Researcher: The target is ribosome-binding factor A from Chloroflexota: MARTREISKQRIQEGLHQVLADLLRLELRDERLQFVTITSVALDAALATAEVWVCAPAGKPNLQSKILAALDENSPLLRRELAARVRLRRIPALRFRWDPAPDHAAHMEDLIASLPDAHA

The starting antibody Fv is: VH: QVQLQQSGPELVKPGASVKISCKASGYDFEDHSINWVKQRPGQGLEWIGRILLFFDDINYSEKFKGKATLTADKSSSTAYMHLSSLTSVDSAVYFCARRDASSDRELAFAYWGQGTSVTVSS VL: DILLTQSPAILSVSPGERVSLSCRASQSVSNVLHWYQQRTNGSPRPLIKYATQSVSGIPSRFSGSGSGTDFTLNINSVESEDIADYFCQQGLSSPTTFGAGTKLELK

Predicted starting complex, target first:
Amino acid sequence: MARTREISKQRIQEGLHQVLADLLRLELRDERLQFVTITSVALDAALATAEVWVCAPAGKPNLQSKILAALDENSPLLRRELAARVRLRRIPALRFRWDPAPDHAAHMEDLIASLPDAHA
Amino acid sequence: QVQLQQSGPELVKPGASVKISCKASGYDFEDHSINWVKQRPGQGLEWIGRILLFFDDINYSEKFKGKATLTADKSSSTAYMHLSSLTSVDSAVYFCARRDASSDRELAFAYWGQGTSVTVSS
Amino acid sequence: DILLTQSPAILSVSPGERVSLSCRASQSVSNVLHWYQQRTNGSPRPLIKYATQSVSGIPSRFSGSGSGTDFTLNINSVESEDIADYFCQQGLSSPTTFGAGTKLELK
Repeated sequence: MARTREISKQRIQEGLHQVLADLLRLELRDERLQFVTITSVALDAALATAEVWVCAPAGKPNLQSKILAALDENSPLLRRELAARVRLRRIPALRFRWDPAPDHAAHMEDLIASLPDAHA
Repeated sequence: QVQLQQSGPELVKPGASVKISCKASGYDFEDHSINWVKQRPGQGLEWIGRILLFFDDINYSEKFKGKATLTADKSSSTAYMHLSSLTSVDSAVYFCARRDASSDRELAFAYWGQGTSVTVSS
Repeated sequence: DILLTQSPAILSVSPGERVSLSCRASQSVSNVLHWYQQRTNGSPRPLIKYATQSVSGIPSRFSGSGSGTDFTLNINSVESEDIADYFCQQGLSSPTTFGAGTKLELK
């Protein structure tokens, strides 16, 4: 029972990670989020809350707090789109956390070079 | 209130350059891109490019690479477009524009400058 | 680039008439099509976003319909203040592109 529940939770986390990453790239139009990367998703035991760890290019002062605020502003949309794409009885609340990755500048330059110009 | 105030009309000779300004107010300037759009009579509107200081990111329409150069100054909340090697086809009204809210719902340009007329004449 | 073809190029109307302006895309743009009004010597202003969604503050006589490649802007009862150029814009594919516009004028 405990091992089976752990395997199911890991699968749900992987699914949420993939769908949220796709939503950030394809559905969100908030320019502040265009270079945000989801590094991991962790569900609590009750599947009520998902901690979503993110990173973005290093640089300007207060960038981290502005990105986290923008993610919170978009959380209702993200949860609505998750409900359309994942089969869960209840979509978990999203709590966004900053992941201080060690090489954000190099990663973000590669990511920026690969993005399509879908902006108006 | 979001406002975009552009510099005044320019009358220039072929081969010259011009720099158009777009001063923004009513929002945190680096959080939203400034887009530039060209309008010629009968030609409709053409997107030139955008600058977003949040990531120091600049994108150009392929047609305008080499013609337009976008810059911005956060301290004055002003975006600039430099147009080089002007010819008669560059005679147009140029607008700066900002997308609506930073949220998920808006791709339309909700806020526009008043336009800057550039006339290239011999 | 996605070509947007607007028709008619010029539409002459009397106040109170119902009018429809067409925008046709060279390939599907889903619902990512926006409509703008531009009065003489003015800047464009948005009227309709995402094909059908009214922008706040726009009179209810303006409505949009369509998806994919064929889109329509309707003005239920034209008023004299509606005399302007009307443009469509697609935002699905980069670069964003605009139609050449429809000029709405009085008879």

How does it sit?

Modeller: It has no reliable placement on the target. Every structure and outcome here comes from computation, not from measured binding. H: and L: mark the antibody's heavy and light chains, each numbered sequentially; unprefixed residues are the target's.

Researcher: The first round puts phenylalanine in place of H:Leu53 and leucine in place of H:Phe55 in CDR-H2, with histidine in place of H:Ser103 in CDR-H3. What happens?

Modeller: Together they are predicted to stabilize the complex, and all are kept. H:Phe53 rests against Lys60, and H:Leu55 against Arg32, Gln34 and Phe35. H:His103 touches and hydrogen-bonds to Arg32, while its backbone bonds to that of Glu31. Both loops apparently find footholds, though no single mutation can take the credit.

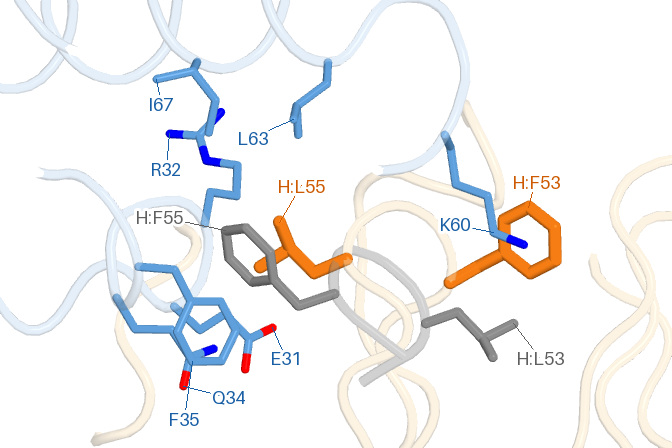
Positions H:53 and H:55 becoming phenylalanine and leucine near Arg32, Phe35 and Lys60, with old side chains gray, new ones orange and target residues blue. Dashes in these pictures mark polar contacts in a single prediction; the text counts only contacts that most of the models share.

Researcher: What about aspartate in place of H:Leu55, serine in place of H:His103 and isoleucine in place of H:Arg105?

Modeller: The first two make the contacts just described; H:Arg105 lies against Arg29 and hydrogen-bonds to the backbone of Leu28 and Arg29. This set is expected to reduce affinity sharply and is dropped. No dependable arrangement emerges. Charge beside Phe35 may be costly, but the effects are entangled.

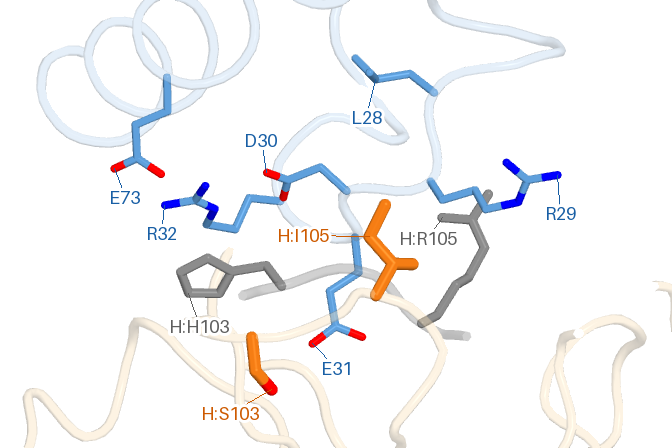
Positions H:103 and H:105 becoming serine and isoleucine, overlaid on the earlier pose near Leu28, Arg29 and Arg32.

Researcher: And tryptophan in place of H:Arg105 alone, at that Leu28 and Arg29 contact?

Modeller: It is predicted to destabilize the complex greatly, leaving the placement uncertain, so arginine stays. A rigid indole probably cannot reach the target's backbone as a flexible arginine does.

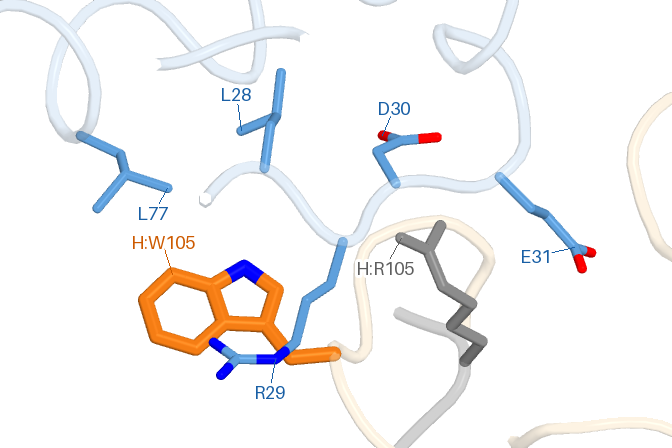
Tryptophan in place of H:Arg105, overlaid on the earlier pose near Leu28 and Arg29.

Researcher: How about methionine in place of H:His103, which contacts Glu31 and Arg32?

Modeller: Expected affinity is much reduced, with no clear docking, and histidine remains. Methionine could still offer a backbone bond, so the polar ring itself seems to matter beside Arg32.

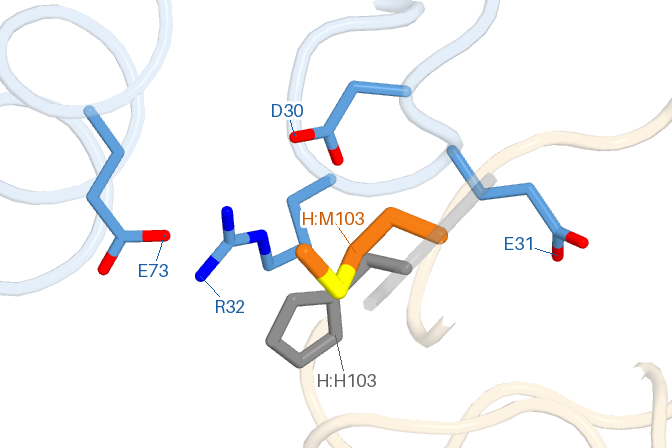
Methionine in place of H:His103, near Asp30, Glu31 and Arg32.

Researcher: What does leucine in place of H:Phe54 do?

Modeller: The phenylalanine touches Arg32, Lys60, Leu63, Lys66 and Ile67. Leucine is expected to enhance affinity and joins the best design so far. It retains only Arg32, Leu63 and Lys66, so the smaller hydrophobic group may simply fit more comfortably against the target's helix.

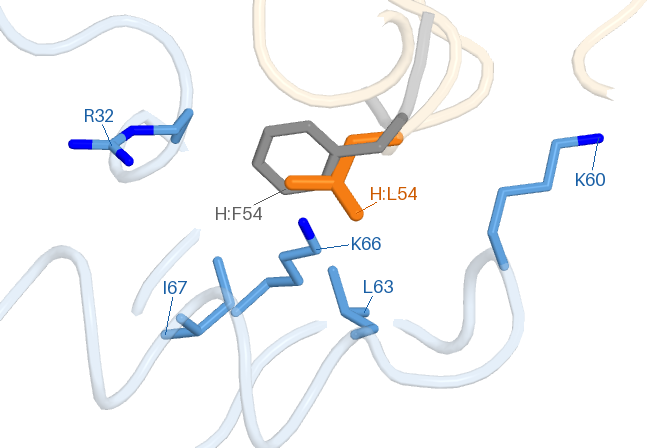
Leucine in place of H:Phe54, near Arg32, Leu63, Lys66 and Ile67.

Researcher: Next come phenylalanine in place of H:Leu54, arginine in place of H:His103 and isoleucine in place of H:Arg105.

Modeller: The leucine meets that helix, while the other two hold the loop from Leu28 to Arg32. The combination is predicted to destabilize the complex severely and is discarded. Its contacts cannot be assigned. Arginine might repel Arg32, and isoleucine has no side-chain hydrogen bond donors, but neither cause is isolated.

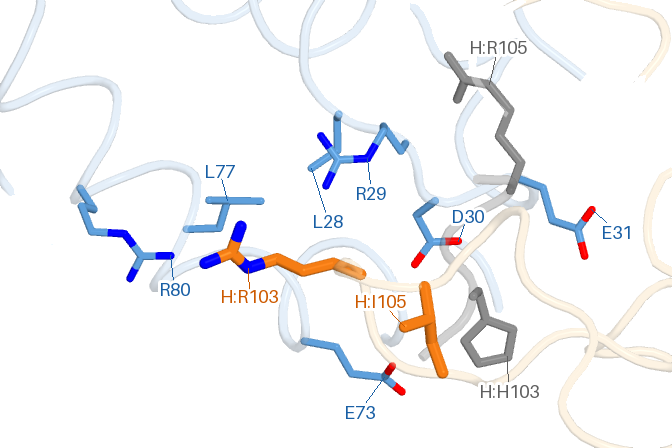
Positions H:103 and H:105 becoming arginine and isoleucine, overlaid on the earlier pose near Arg29, Asp30 and Glu31.

Researcher: And glutamate in place of H:Asp56, which touches Lys60 and forms a salt bridge with it?

Modeller: That is expected to reduce affinity, so aspartate stays. Glutamate preserves both the packing and the bridge; the contacts don't explain the difference.

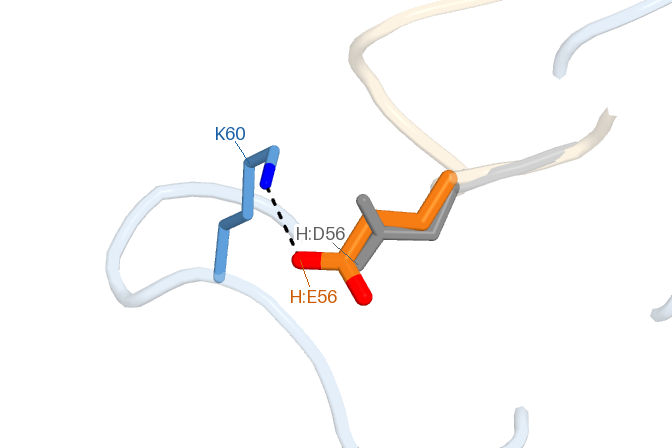
Glutamate in place of H:Asp56, beside Lys60.

Researcher: In CDR-H1, what about tryptophan in place of H:Asp31, a salt-bridge partner of Lys66?

Modeller: The prediction is a strongly destabilized complex, and the mutation is set aside. Tryptophan leans on Arg32, Lys66 and Ala70, and the antibody shifts. H:Arg99 gains a salt bridge to Glu31, but H:His103 loses its Glu31 backbone bond and Arg32 packing, and H:Asp104 stops packing against Arg29. Trading charge for bulk apparently disturbs CDR-H3 too.

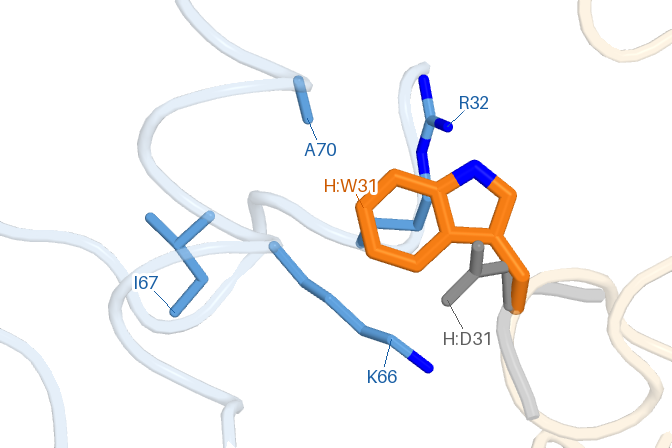
Tryptophan in place of H:Asp31, near Arg32, Lys66 and Ala70.

Researcher: Then lysine in place of H:Leu54, tyrosine in place of H:Arg105 and arginine in place of L:Ser94?

Modeller: H:Leu54 sits among Arg32, Leu63 and Lys66, H:Arg105 holds Leu28 and Arg29, and L:Ser94 in CDR-L3 grazes the target's C-terminus. These mutations are expected to reduce affinity greatly and are not kept. The docking becomes unclear. Lysine among positive neighbours and the loss of arginine's hydrogen bonds are both plausible causes.

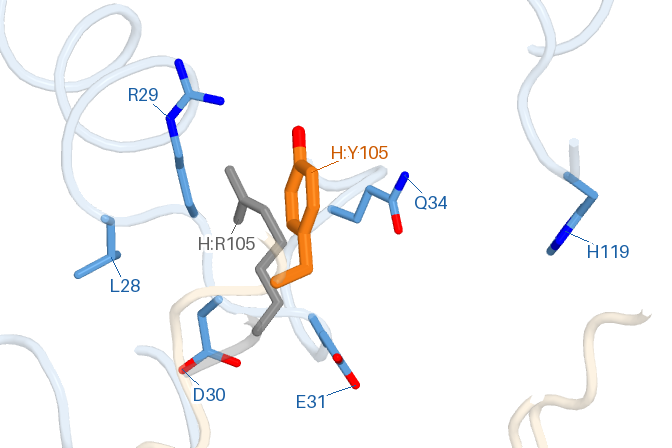
Tyrosine in place of H:Arg105, near Leu28, Arg29 and Asp30.

Researcher: What follows from lysine in place of H:Asp31, histidine in place of L:Tyr50 and serine in place of L:Thr96?

Modeller: H:Asp31 pairs with Lys66, whereas L:Tyr50 in CDR-L2 only brushes Arg29, and L:Thr96 in CDR-L3 skims Ala120. A large destabilization is predicted, so the best design so far stands. No trustworthy pose remains. Reversing the charge facing Lys66 is the likeliest reason, although the light-chain mutations may contribute.

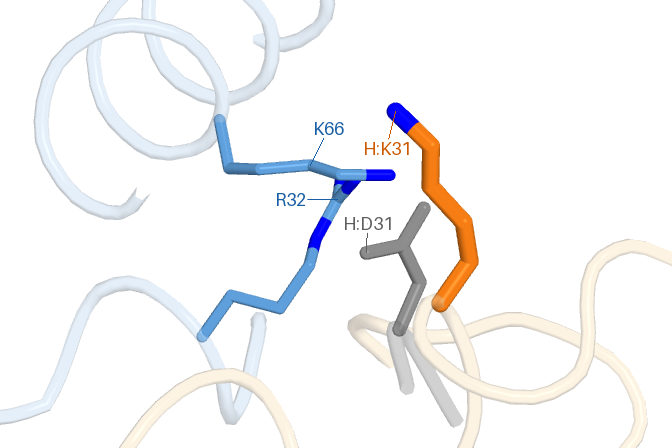
Lysine in place of H:Asp31, overlaid on the earlier pose near Arg32 and Lys66.

Researcher: How about tyrosine in place of both H:Asp31 and H:Phe53, with isoleucine in place of L:Ser93?

Modeller: The heavy-chain residues meet Lys66 and Lys60 respectively; L:Ser93 has no lasting contact. The set is expected to reduce affinity and is left behind. H:Tyr31 hydrogen-bonds to Arg32, Glu73 and the Ala70 backbone, H:Tyr53 still meets Lys60, and L:Ile93 finds no steady partner. The antibody moves, costing H:His103 its packing and Glu31 backbone bond. The new bonds seemingly cannot repay those losses and the missing salt bridge.

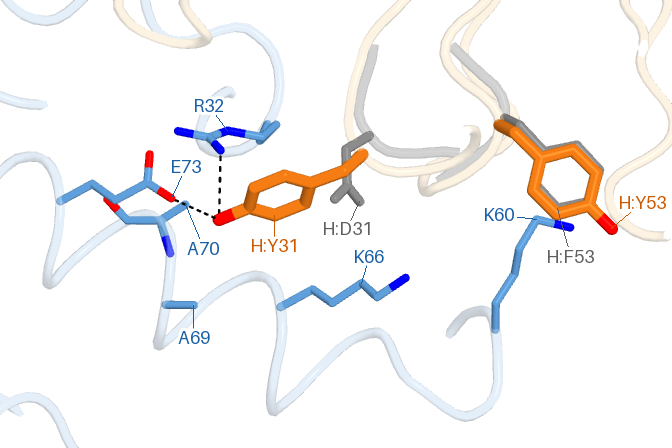
Tyrosine in place of H:Asp31 and H:Phe53, near Arg32, Lys60, Lys66 and Glu73.

Researcher: And glycine in place of H:Leu107, a CDR-H3 residue without persistent target contact?

Modeller: It is predicted to stabilize the complex and is carried forward. Glycine makes no steady contact either, but H:Arg99 gains a salt bridge to Glu31. Less bulk or more flexibility may let the loop form that bridge without the losses that accompany it with H:Trp31.

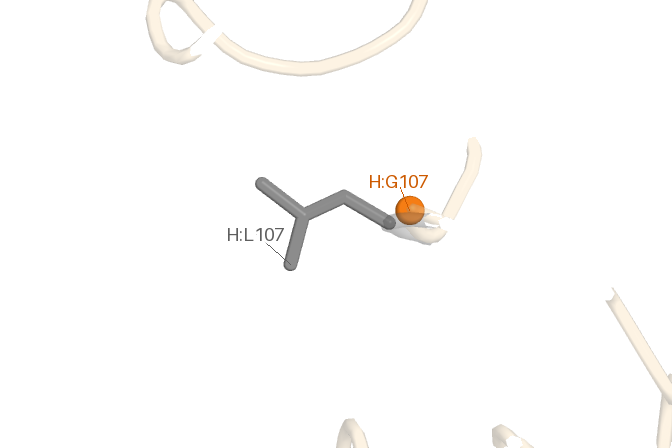
Glycine in place of H:Leu107, with no target residue near enough to draw.

Researcher: What about lysine in place of H:Leu52, which rests against Glu31?

Modeller: Lysine is expected to reduce affinity steeply, with no settled placement, so leucine stays. Although the charges look complementary, Glu31 already pairs with H:Arg50 and H:Arg99. Another positive group may crowd them while sacrificing nonpolar packing.

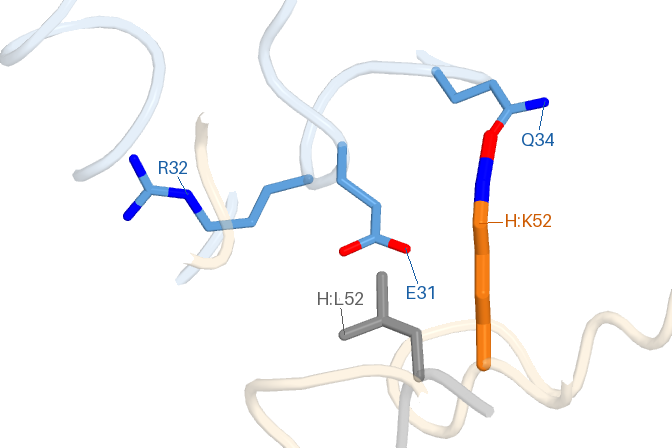
Lysine in place of H:Leu52, near Glu31, Arg32 and Gln34.

Researcher: And tryptophan in place of H:Arg50, phenylalanine in place of H:Leu55 and alanine in place of H:Asp104?

Modeller: H:Arg50 bridges to Glu31, H:Leu55 touches Arg32 and Phe35, and H:Asp104 bridges to Arg29. This round is predicted to destabilize the complex heavily and is rejected. No credible pose results. Removing charged partners of the target's loop probably hurts, though the larger ring could too.

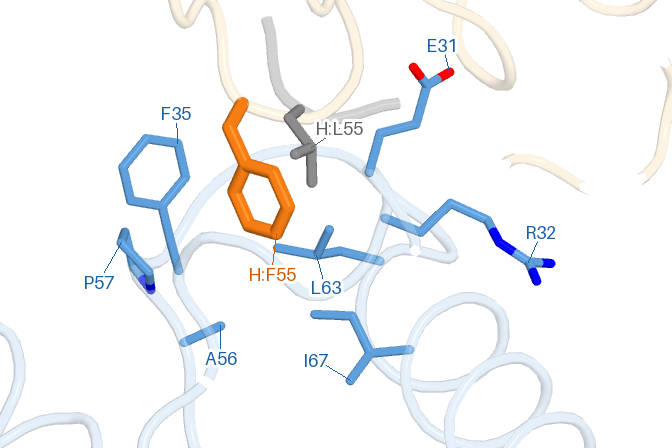
Phenylalanine in place of H:Leu55, near Arg32, Phe35 and Leu63.

Researcher: Which design is best overall?

Modeller: The one carrying H:Phe53, H:Leu54, H:Leu55, H:His103 and H:Gly107, with the light chain unchanged. Together these are expected to enhance affinity greatly over the start, and the interface is confidently predicted. Its sequence is: VH: QVQLQQSGPELVKPGASVKISCKASGYDFEDHSINWVKQRPGQGLEWIGRILFLLDDINYSEKFKGKATLTADKSSSTAYMHLSSLTSVDSAVYFCARRDASHDREGAFAYWGQGTSVTVSS VL: DILLTQSPAILSVSPGERVSLSCRASQSVSNVLHWYQQRTNGSPRPLIKYATQSVSGIPSRFSGSGSGTDFTLNINSVESEDIADYFCQQGLSSPTTFGAGTKLELK

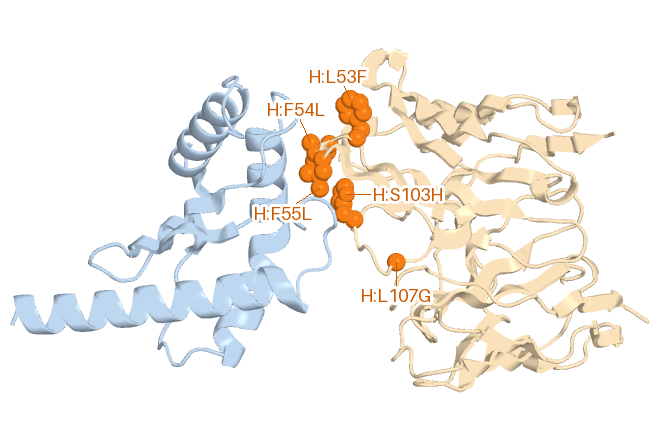
The whole final complex, with the target pale blue, the antibody pale orange and side chains differing from the start as orange spheres.

Researcher: What does this target want from a binder?

Modeller: The predictions favor heavy-chain loops that match two charged patches. On the target's loop, H:Arg50 and H:Arg99 pair with Glu31, helped by hydrogen bonds from H:Ser33, while H:Asp104 and H:Glu106 pair with Arg29. Polar H:His103 and H:Arg105 bond to that loop's backbone. At the helical patch, acids are preferred: H:Asp28, H:Glu30 and H:Asp31 around Lys66, and the short H:Asp56 at nearby Lys60.

Between them, the predictions favor moderate hydrophobic bulk, with leucines at H:52, H:54 and H:55, alongside H:Phe53 against Lys60. Glycine suits H:107, just off the interface. They disfavor aromatic or positive residues at H:31, lysine at H:52, a longer acid at H:56, and hydrophobic replacements for H:His103 or H:Arg105.